# Predicted effects of interface mutations in a 73-residue minibinder against a DUF2325 domain-containing protein

## The target surface and the starting design

The surface covered by the binder is a mixed patch of loops, strand segments and helix on a DUF2325 domain-containing protein from *Porcincola intestinalis*; the chain used may be one domain of it. The patch offers greasy side chains, exposed loop backbone and charges of both signs. Every structure and every effect on binding described here came from a prediction model; these are reasoned estimates, and nothing was measured.

Target sequence: MSIVIIGGNECMERDYLNLCKEHGCNAKVFCKYKSCMKDRIGNPDLMILFTHTVSHKMIKVALDSAGTGTQIVRTHTSSKTSLRSILRTYAQT

Starting binder sequence: NNLSESEKRKILRAELAEIVREFLGSPDKDIDVFIDAHIALREKVKEFGGYSDEEFKDIVNEFSDKLLELANQ

Folding the sequences together gives this model.
Amino acid sequence: MSIVIIGGNECMERDYLNLCKEHGCNAKVFCKYKSCMKDRIGNPDLMILFTHTVSHKMIKVALDSAGTGTQIVRTHTSSKTSLRSILRTYAQT
Amino acid sequence: NNLSESEKRKILRAELAEIVREFLGSPDKDIDVFIDAHIALREKVKEFGGYSDEEFKDIVNEFSDKLLELANQ
Repeated sequence: MSIVIIGGNECMERDYLNLCKEHGCNAKVFCKYKSCMKDRIGNPDLMILFTHTVSHKMIKVALDSAGTGTQIVRTHTSSKTSLRSILRTYAQT
Repeated sequence: NNLSESEKRKILRAELAEIVREFLGSPDKDIDVFIDAHIALREKVKEFGGYSDEEFKDIVNEFSDKLLELANQ
């Protein structure tokens, strides 16, 4: 299962990656907007939007990449607890 | 009740326009409301079905561009 995480706290990027790995998922994390983001998002199975730290522009770029098969989940808080809850709900084997 | 593809597309576009109008009328166009509107566009296009990923993105993003424009006002 492939996951793209948009937003969140830069200092927690490793934690996000490790949590996804614990659930058997491959993740890419984009805590802030970069011009290369558009080309790197791909077509994930799950797109997680941490909305506290993101702009409309960053979110629009991410959403433009999502195909019909991408599940989109938004949440305000970018804690490990929040991510763990999303993974338990959507990242089932 | 077998609608042509042209008739189905006309109905779809009317329903997507309604989602944009609802967003226009929202008292607060914060990022959460913007995301929910975009998701509603996606779900509406999925209800009609039969689109490739490229067609799906083209349709959704046309109306999502309108959402972004309104959010920047």

The binder met this surface mainly through its second and third helices. On helix 2, Ile31, Phe34 and Ile35 lay against a target area that included His56 and Ile59, while Asp32 and Asp36 formed salt bridges with target Arg74. Further along, His38 contacted target Leu63, Ile39 contacted target Ile72, and the Arg42 side chain hydrogen-bonded to the backbone of the target loop at Ala66, Gly67 and Thr70. On helix 3, Asp53 and Phe56 met the loop around target Thr68, Asn61 sat by target Asp64, and Asp65 paired with target Lys60.

Each candidate below was made from the best design so far and compared with it.

## F34Y + I39F

The first candidate changed two helix 2 residues. Phe34 had rested on target His56, Ile59 and Lys60, and Ile39 on target Ile72. In the F34Y + I39F variant, the predicted bond with the target was about as strong as in the best design so far, so the starting design was kept. Tyr34 held the same three neighbors, and Phe39 added target Leu63 to Ile72. Both replacements were aromatic and largely hydrophobic, which probably explains why the contacts survived.

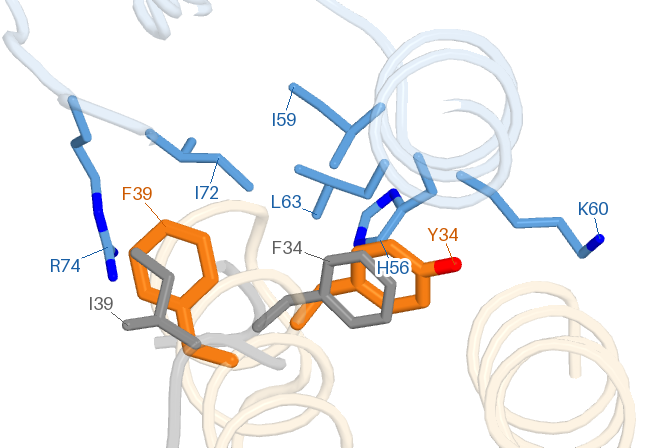
Close-up of F34Y + I39F, with the old side chains in gray, the new ones in orange and target residues including His56, Ile59, Lys60, Leu63 and Ile72 in blue. Each close-up shows one of several predicted models, with close polar atoms joined by dashes; only those that persist from model to model count as bonds in the text.

## F34D + N61Q

This candidate put an acid at position 34, again replacing the Phe that covered target His56, Ile59 and Lys60. It also lengthened Asn61, whose side chain had hydrogen-bonded to the backbone of target Asp64. Given F34D + N61Q, the binder would likely bind the target about as before, and neither mutation was carried forward. Asp34 exchanged the broad contact for a hydrogen bond to target His56, and Gln61 still touched Asp64 without the hydrogen bond. The new polar contact may have offset the lost hydrophobic one, though the pair cannot be separated.

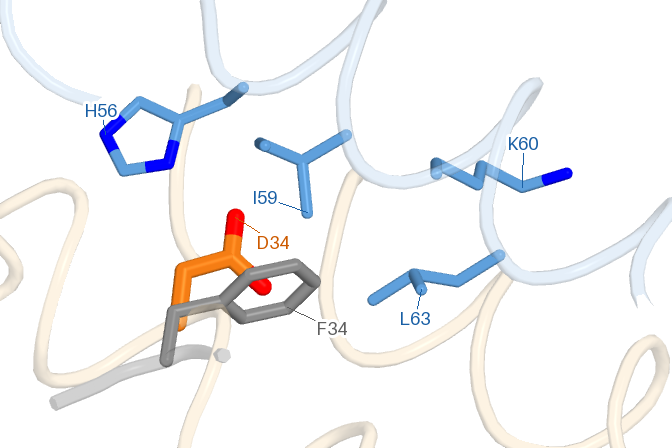
Close-up of F34D, with target His56, Ile59, Lys60 and Leu63.

## D53E

Asp53, on helix 3, had hydrogen-bonded to the side chains of target Asn43 and Thr68 and to the Thr68 backbone. The binder with D53E was predicted to be a comparable hit to the best design so far, which stayed as it was. Glu53 gave up Asn43 but kept both kinds of hydrogen bond to Thr68 and rested against that residue as well. The mutation preserved the acidic group and added length, a conservative change that plausibly left the balance unaltered.

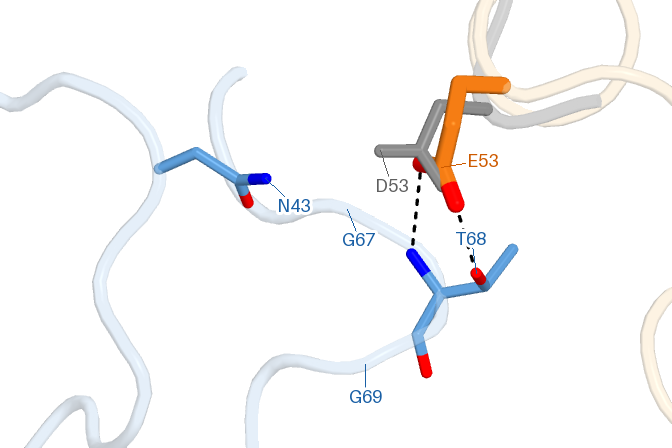
Close-up of D53E, with target Asn43, Gly67, Thr68 and Gly69.

## D53N + F56R

Here the same Asp53, with its hydrogen bonds to target Asn43 and Thr68, became neutral, while Phe56, which had lain on target Gly67 and Thr68, became a positively charged Arg. The predicted call on D53N + F56R was essentially no change in binding, and the starting design was retained. Asn53 made only slight contact with Thr68, Arg56 stayed against Thr68, and the Lys46 hydrogen bond to the Thr68 backbone disappeared. The contacts alone do not explain why these losses carried no clear cost; gains elsewhere, such as a hydrogen bond from His38 to target Asp64, may have compensated.

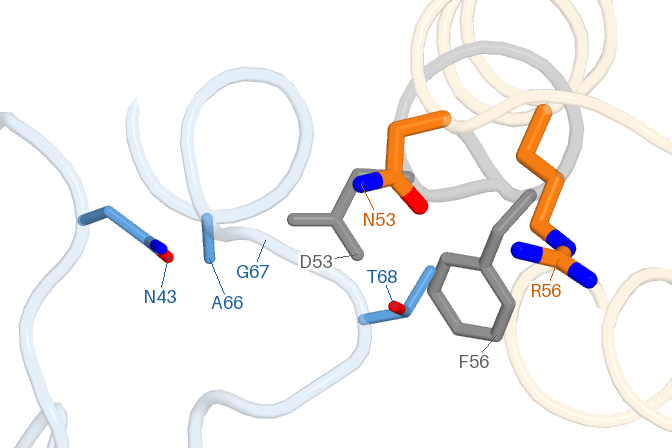
Close-up of D53N + F56R, with target Asn43, Ala66, Gly67 and Thr68.

## I39L + F56Y

This candidate changed Ile39, which sat on target Ile72, and Phe56, which sat on target Gly67 and Thr68. Once I39L + F56Y was in the sequence, predicted affinity was higher, and both mutations were carried forward. Leu39 kept its contact with Ile72, while Tyr56 kept Thr68 but not Gly67. His38 and Ser64 each gained a hydrogen bond to target Asp64. Leu is as hydrophobic as Ile but differently branched, so it may have fitted this site better; the contribution of Tyr56 could not be told apart here.

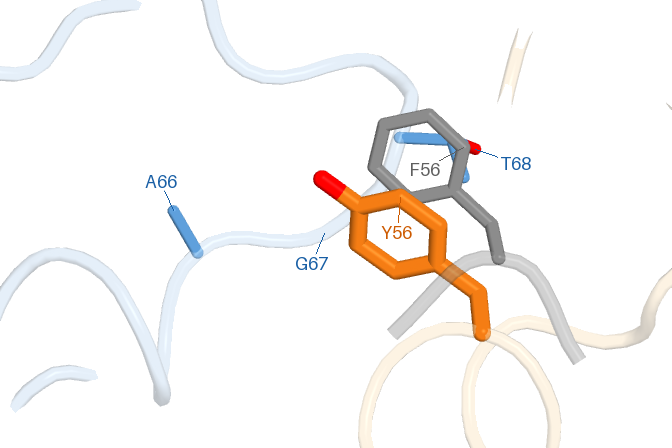
Close-up of F56Y, with target Ala66, Gly67 and Thr68.

## Y56F

The next candidate returned position 56 to Phe while keeping Leu39. Tyr56 had been resting on target Thr68. With Y56F, the binder was expected to bind the target much like the best design so far, so Tyr56 stayed. Phe56 regained contact with target Gly67, and Asp53 recovered its hydrogen bond to the Thr68 backbone. The Tyr hydroxyl therefore appeared to matter little, which hints that I39L had supplied much of the preceding gain.

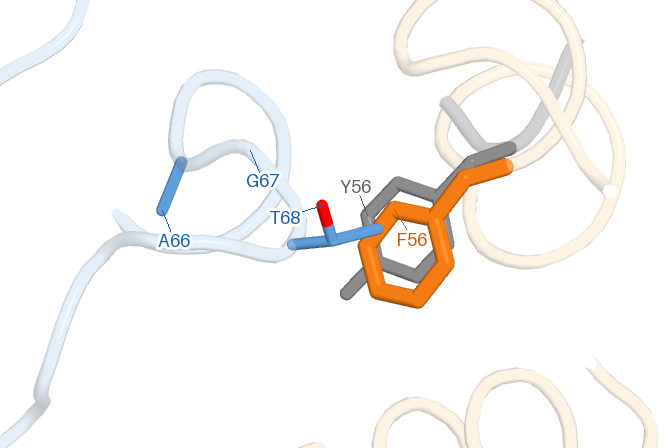
Close-up of Y56F, with target Ala66, Gly67 and Thr68.

## N61S

Asn61, on helix 3, lay against target Asp64, by now without a hydrogen bond to it. In the N61S variant, the predicted bond with the target was stronger than in the best design so far, and Ser61 was carried forward. Ser61 made only faint contact with target Lys60 and Asp64. The listed contacts do not account for the gain; one possibility is that a smaller polar side chain was easier to accommodate here.

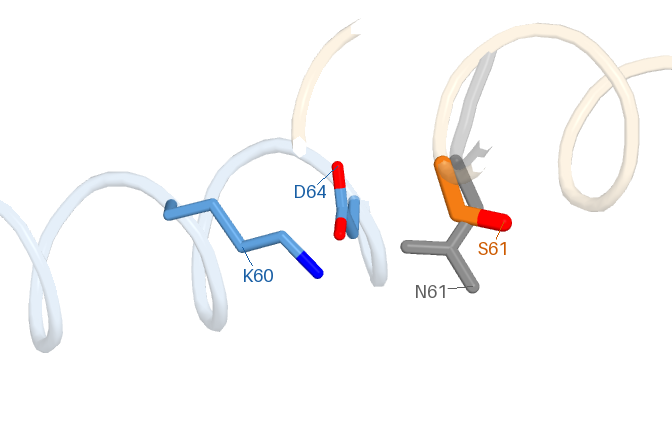
Close-up of N61S, with target Lys60 and Asp64.

## K46Q

Lys46, on helix 2, hydrogen-bonded through its side chain to the backbone of target Thr68 and rested against that residue. Given K46Q, the binder would likely bind the target no differently, and Lys46 was kept. Gln46 had almost no contact with Thr68. Since Gln is shorter and uncharged, a weaker reach was unsurprising, and the lost hydrogen bond apparently contributed little.

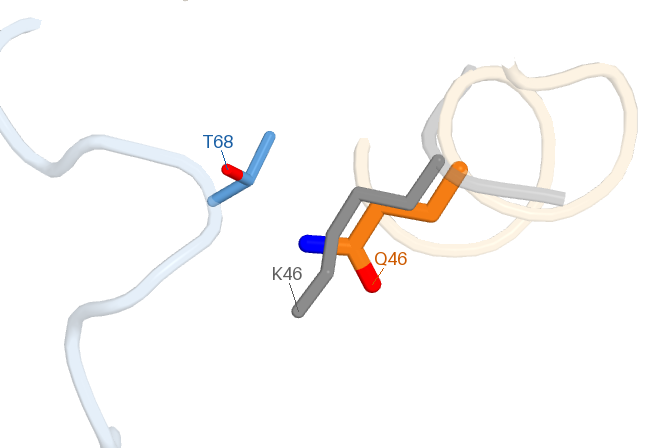
Close-up of K46Q, with target Thr68.

## R42Y + D65I

Arg42 had hydrogen-bonded to the backbone of target Ala66, Gly67 and Thr70 and touched target Ile72. Asp65 had formed a salt bridge with target Lys60, with the like charge of target Asp64 nearby. The binder with R42Y + D65I was a weaker predicted hit than the best design so far, and both mutations were dropped. Tyr42 kept the backbone hydrogen bonds to Gly67 and Thr70 but not Ala66, and Ile65 merely rested on Lys60. The bulky ring at 42 and the lost charge pair at 65 were both plausible causes, and this candidate could not separate them.

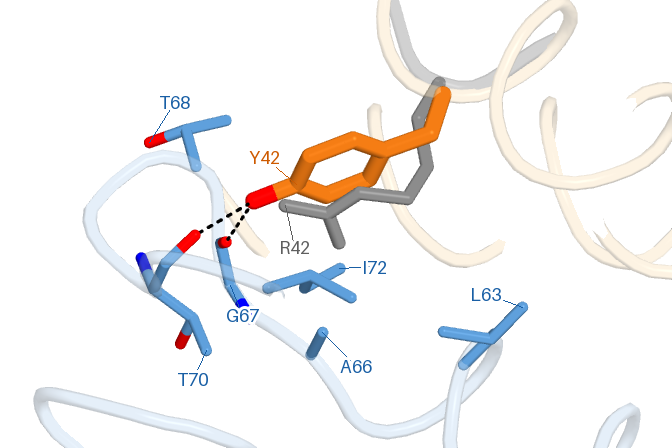
Close-up of R42Y, with target Leu63, Ala66, Gly67, Thr68, Thr70 and Ile72.

## I31L + R42Y

Tyr was placed at 42 again, replacing the Arg that held the backbone of the 66–70 loop, now together with a change at Ile31, which lay on target Val54, His56 and Ile59. The predicted call on I31L + R42Y was reduced binding, and the best design so far was unchanged. Leu31 kept His56 and Ile59 but exchanged Val54 for Thr51. Tyr42 again kept its hydrogen bonds to Gly67 and Thr70. Because Leu31 remained hydrophobic, the aromatic ring at 42 was the likelier problem, though not a proven one.

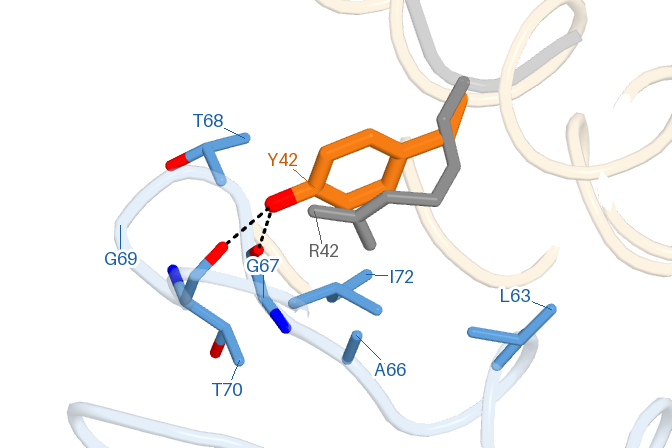
Close-up of R42Y, with target Leu63, Ala66, Gly67, Thr68, Gly69, Thr70 and Ile72.

## R42S + Y56F

This candidate replaced Arg42, with its three backbone hydrogen bonds to the target loop, by a small Ser, and Tyr56, which rested on target Thr68, by Phe. Once R42S + Y56F was in the sequence, affinity was predicted to be roughly unchanged, and neither mutation was kept. Ser42 had no lasting contact with the target, while Phe56 touched Gly67 and Thr68. Losing the Arg contacts was thus apparently tolerable, which suggests that the poorer candidates with Tyr42 suffered more from the ring's bulk than from missing hydrogen bonds.

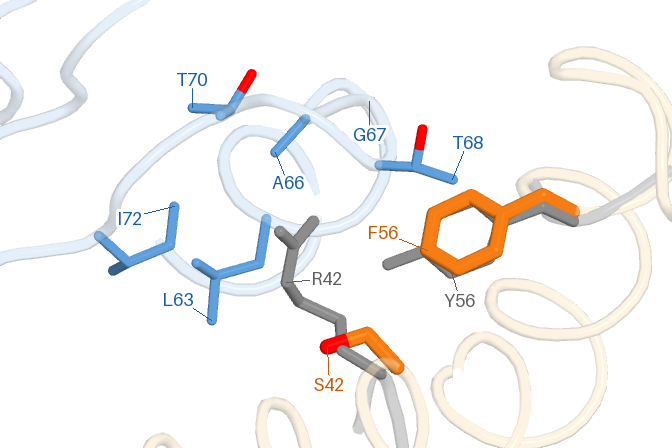
Close-up of R42S + Y56F, with target Leu63, Ala66, Gly67, Thr68, Thr70 and Ile72.

## D36E + R42Y

Asp36 formed a salt bridge with target Arg74, and Arg42 held the target loop backbone as before. With D36E + R42Y, the binder was expected to bind the target more loosely, so both original residues stayed. Glu36 preserved its salt bridge, but that of neighboring Asp32 with Arg74 was lost. Tyr42 retained hydrogen bonds to the backbone of Gly67 and Thr70. The bulky ring at 42 was again a likely contributor, alongside the weakened charge pairing at Arg74.

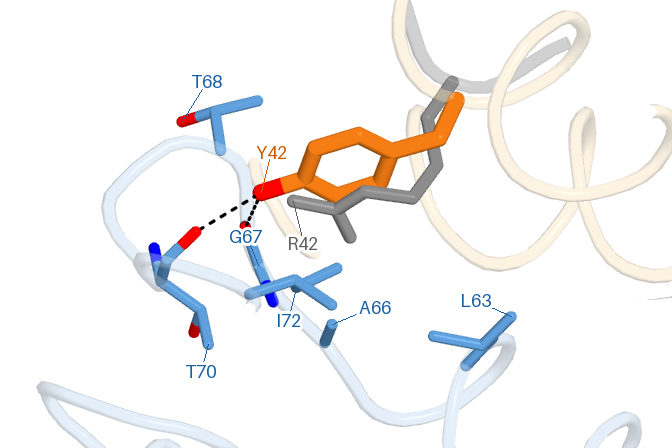
Close-up of R42Y, with target Leu63, Ala66, Gly67, Thr68, Thr70 and Ile72.

## D65E

Asp65 paired with target Lys60 while lying close to the like charge of target Asp64. In the D65E variant, the predicted bond with the target was about as strong as in the best design so far, and Asp65 was retained. Glu65 kept the salt bridge and also rested along Lys60, and Ser61 gained a hydrogen bond to Asp64. Either acid could evidently answer the positive charge of Lys60, which probably explains the similar result.

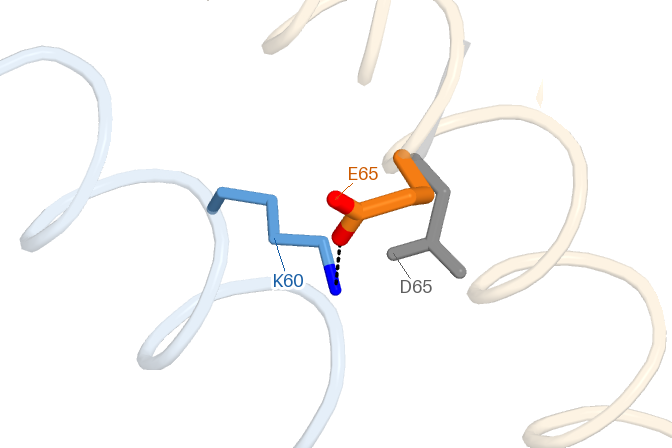
Close-up of D65E, with target Lys60.

## H38M + D53E

His38 had touched target Leu63 and hydrogen-bonded to target Asp64, while Asp53 had hydrogen-bonded to target Thr68. Given H38M + D53E, the binder would likely bind the target better, and both mutations were carried forward. Met38 rested on target Lys60 and Leu63, and Arg42 gained contacts with Leu63, including a hydrogen bond to its backbone. Glu53 bonded to both the side chain and backbone of Thr68. As D53E alone had made no clear difference in an earlier background, the flexible, hydrophobic Met beside Leu63 was the likelier source of the gain.

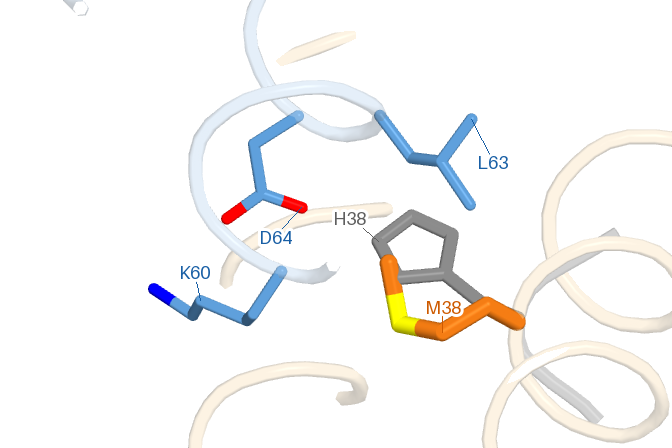
Close-up of H38M, with target Lys60, Leu63 and Asp64.

## I31N + M38K

This candidate made two hydrophobic positions polar: Ile31, which covered target Val54, His56 and Ile59, and Met38, which covered target Lys60 and Leu63. The binder with I31N + M38K was a far weaker predicted hit than the best design so far, and both mutations were rejected. Asn31 gained hydrogen bonds to target His56 and to the backbone of Thr51 and Val54, and Lys38 gained a salt bridge with target Asp64. These new polar contacts evidently did not repay the lost hydrophobic character, though the share owed to each position remained unknown.

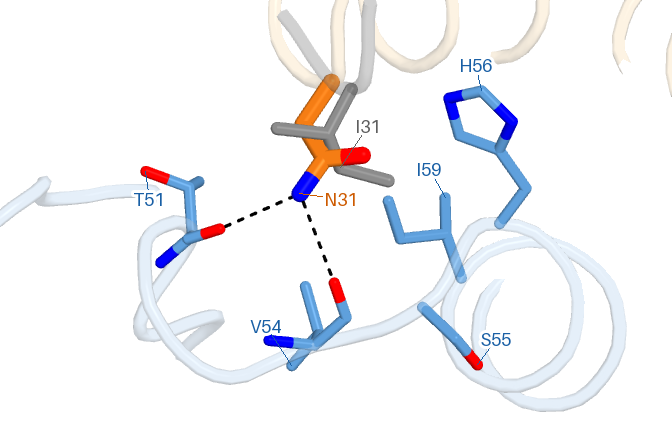
Close-up of I31N, with target Thr51, Val54, Ser55, His56 and Ile59.

## D36A + K57M

Asp36 supplied a salt bridge to target Arg74, and the Lys57 side chain hydrogen-bonded to the backbone of target Ser65. The predicted call on D36A + K57M was reduced binding, and the best design so far stood. Ala36 scarcely reached Arg74, the Asp32 salt bridge to the same residue was lost too, and Met57 made only faint contacts from Asp64 to Gly67. Removing negative charge opposite Arg74 was a probable cause, but the lost Lys57 hydrogen bond may have added to it.

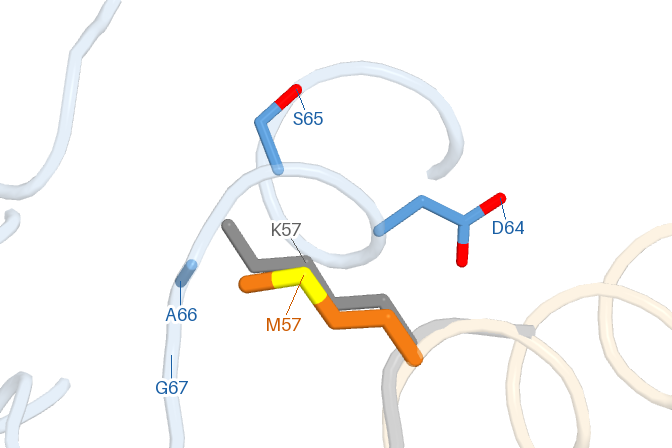
Close-up of K57M, with target Asp64, Ser65, Ala66 and Gly67.

## The overall best design

The best design overall was the one that arose with H38M + D53E. It differed from the start by H38M, I39L, D53E, F56Y and N61S, and its predicted binding ranked far better than that of the starting design. The modelled interface was confident, but whether the protein binds in reality is unknown.

Final binder sequence: NNLSESEKRKILRAELAEIVREFLGSPDKDIDVFIDAMLALREKVKEFGGYSEEEYKDIVSEFSDKLLELANQ

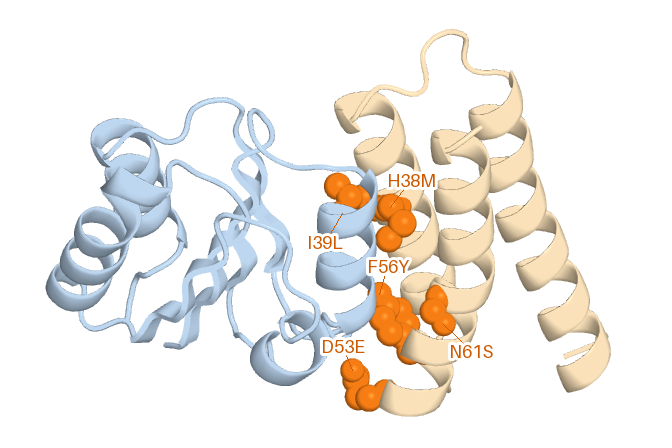
The whole final complex, with the target in pale blue, the binder in pale orange and the side chains that differ from the start as orange spheres.

## What this target wants from a binder

The predictions favored a hydrophobic stripe along helix 2. Position 31 called for an aliphatic side chain against target His56 and Ile59; Asn there, combined with Lys at 38, accompanied the largest predicted loss. Met at 38 and Leu at 39 suited the ground near target Leu63 and Ile72, although each arrived with a second mutation. Position 34 was more forgiving, since Tyr and even Asp, each tested with a partner, made no clear difference.

Charge appeared to matter at two places. Acids at 32 and 36 faced target Arg74, and Ala at 36 was unfavorable alongside K57M. At 65, Asp and Glu served equally well opposite target Lys60; Ile fared worse, but only in company with Tyr42.

At 42, Arg made many contacts with the target loop, yet Ser was tolerated. Tyr was the choice to avoid: all three candidates carrying it were predicted to be weaker, though never tested alone. Around target Thr68, positions 46, 53 and 56 accepted varied side chains with little predicted effect, so extra hydrogen bonds there seemed a poor place to seek gains. At 61, small Ser was favored over Asn for reasons the contacts left open.

The broader lesson, as far as predictions can carry it, was to keep the helix 2 stripe hydrophobic, keep acids opposite Arg74 and Lys60, and avoid a bulky ring at 42. Counting contacts alone would have been a poor guide.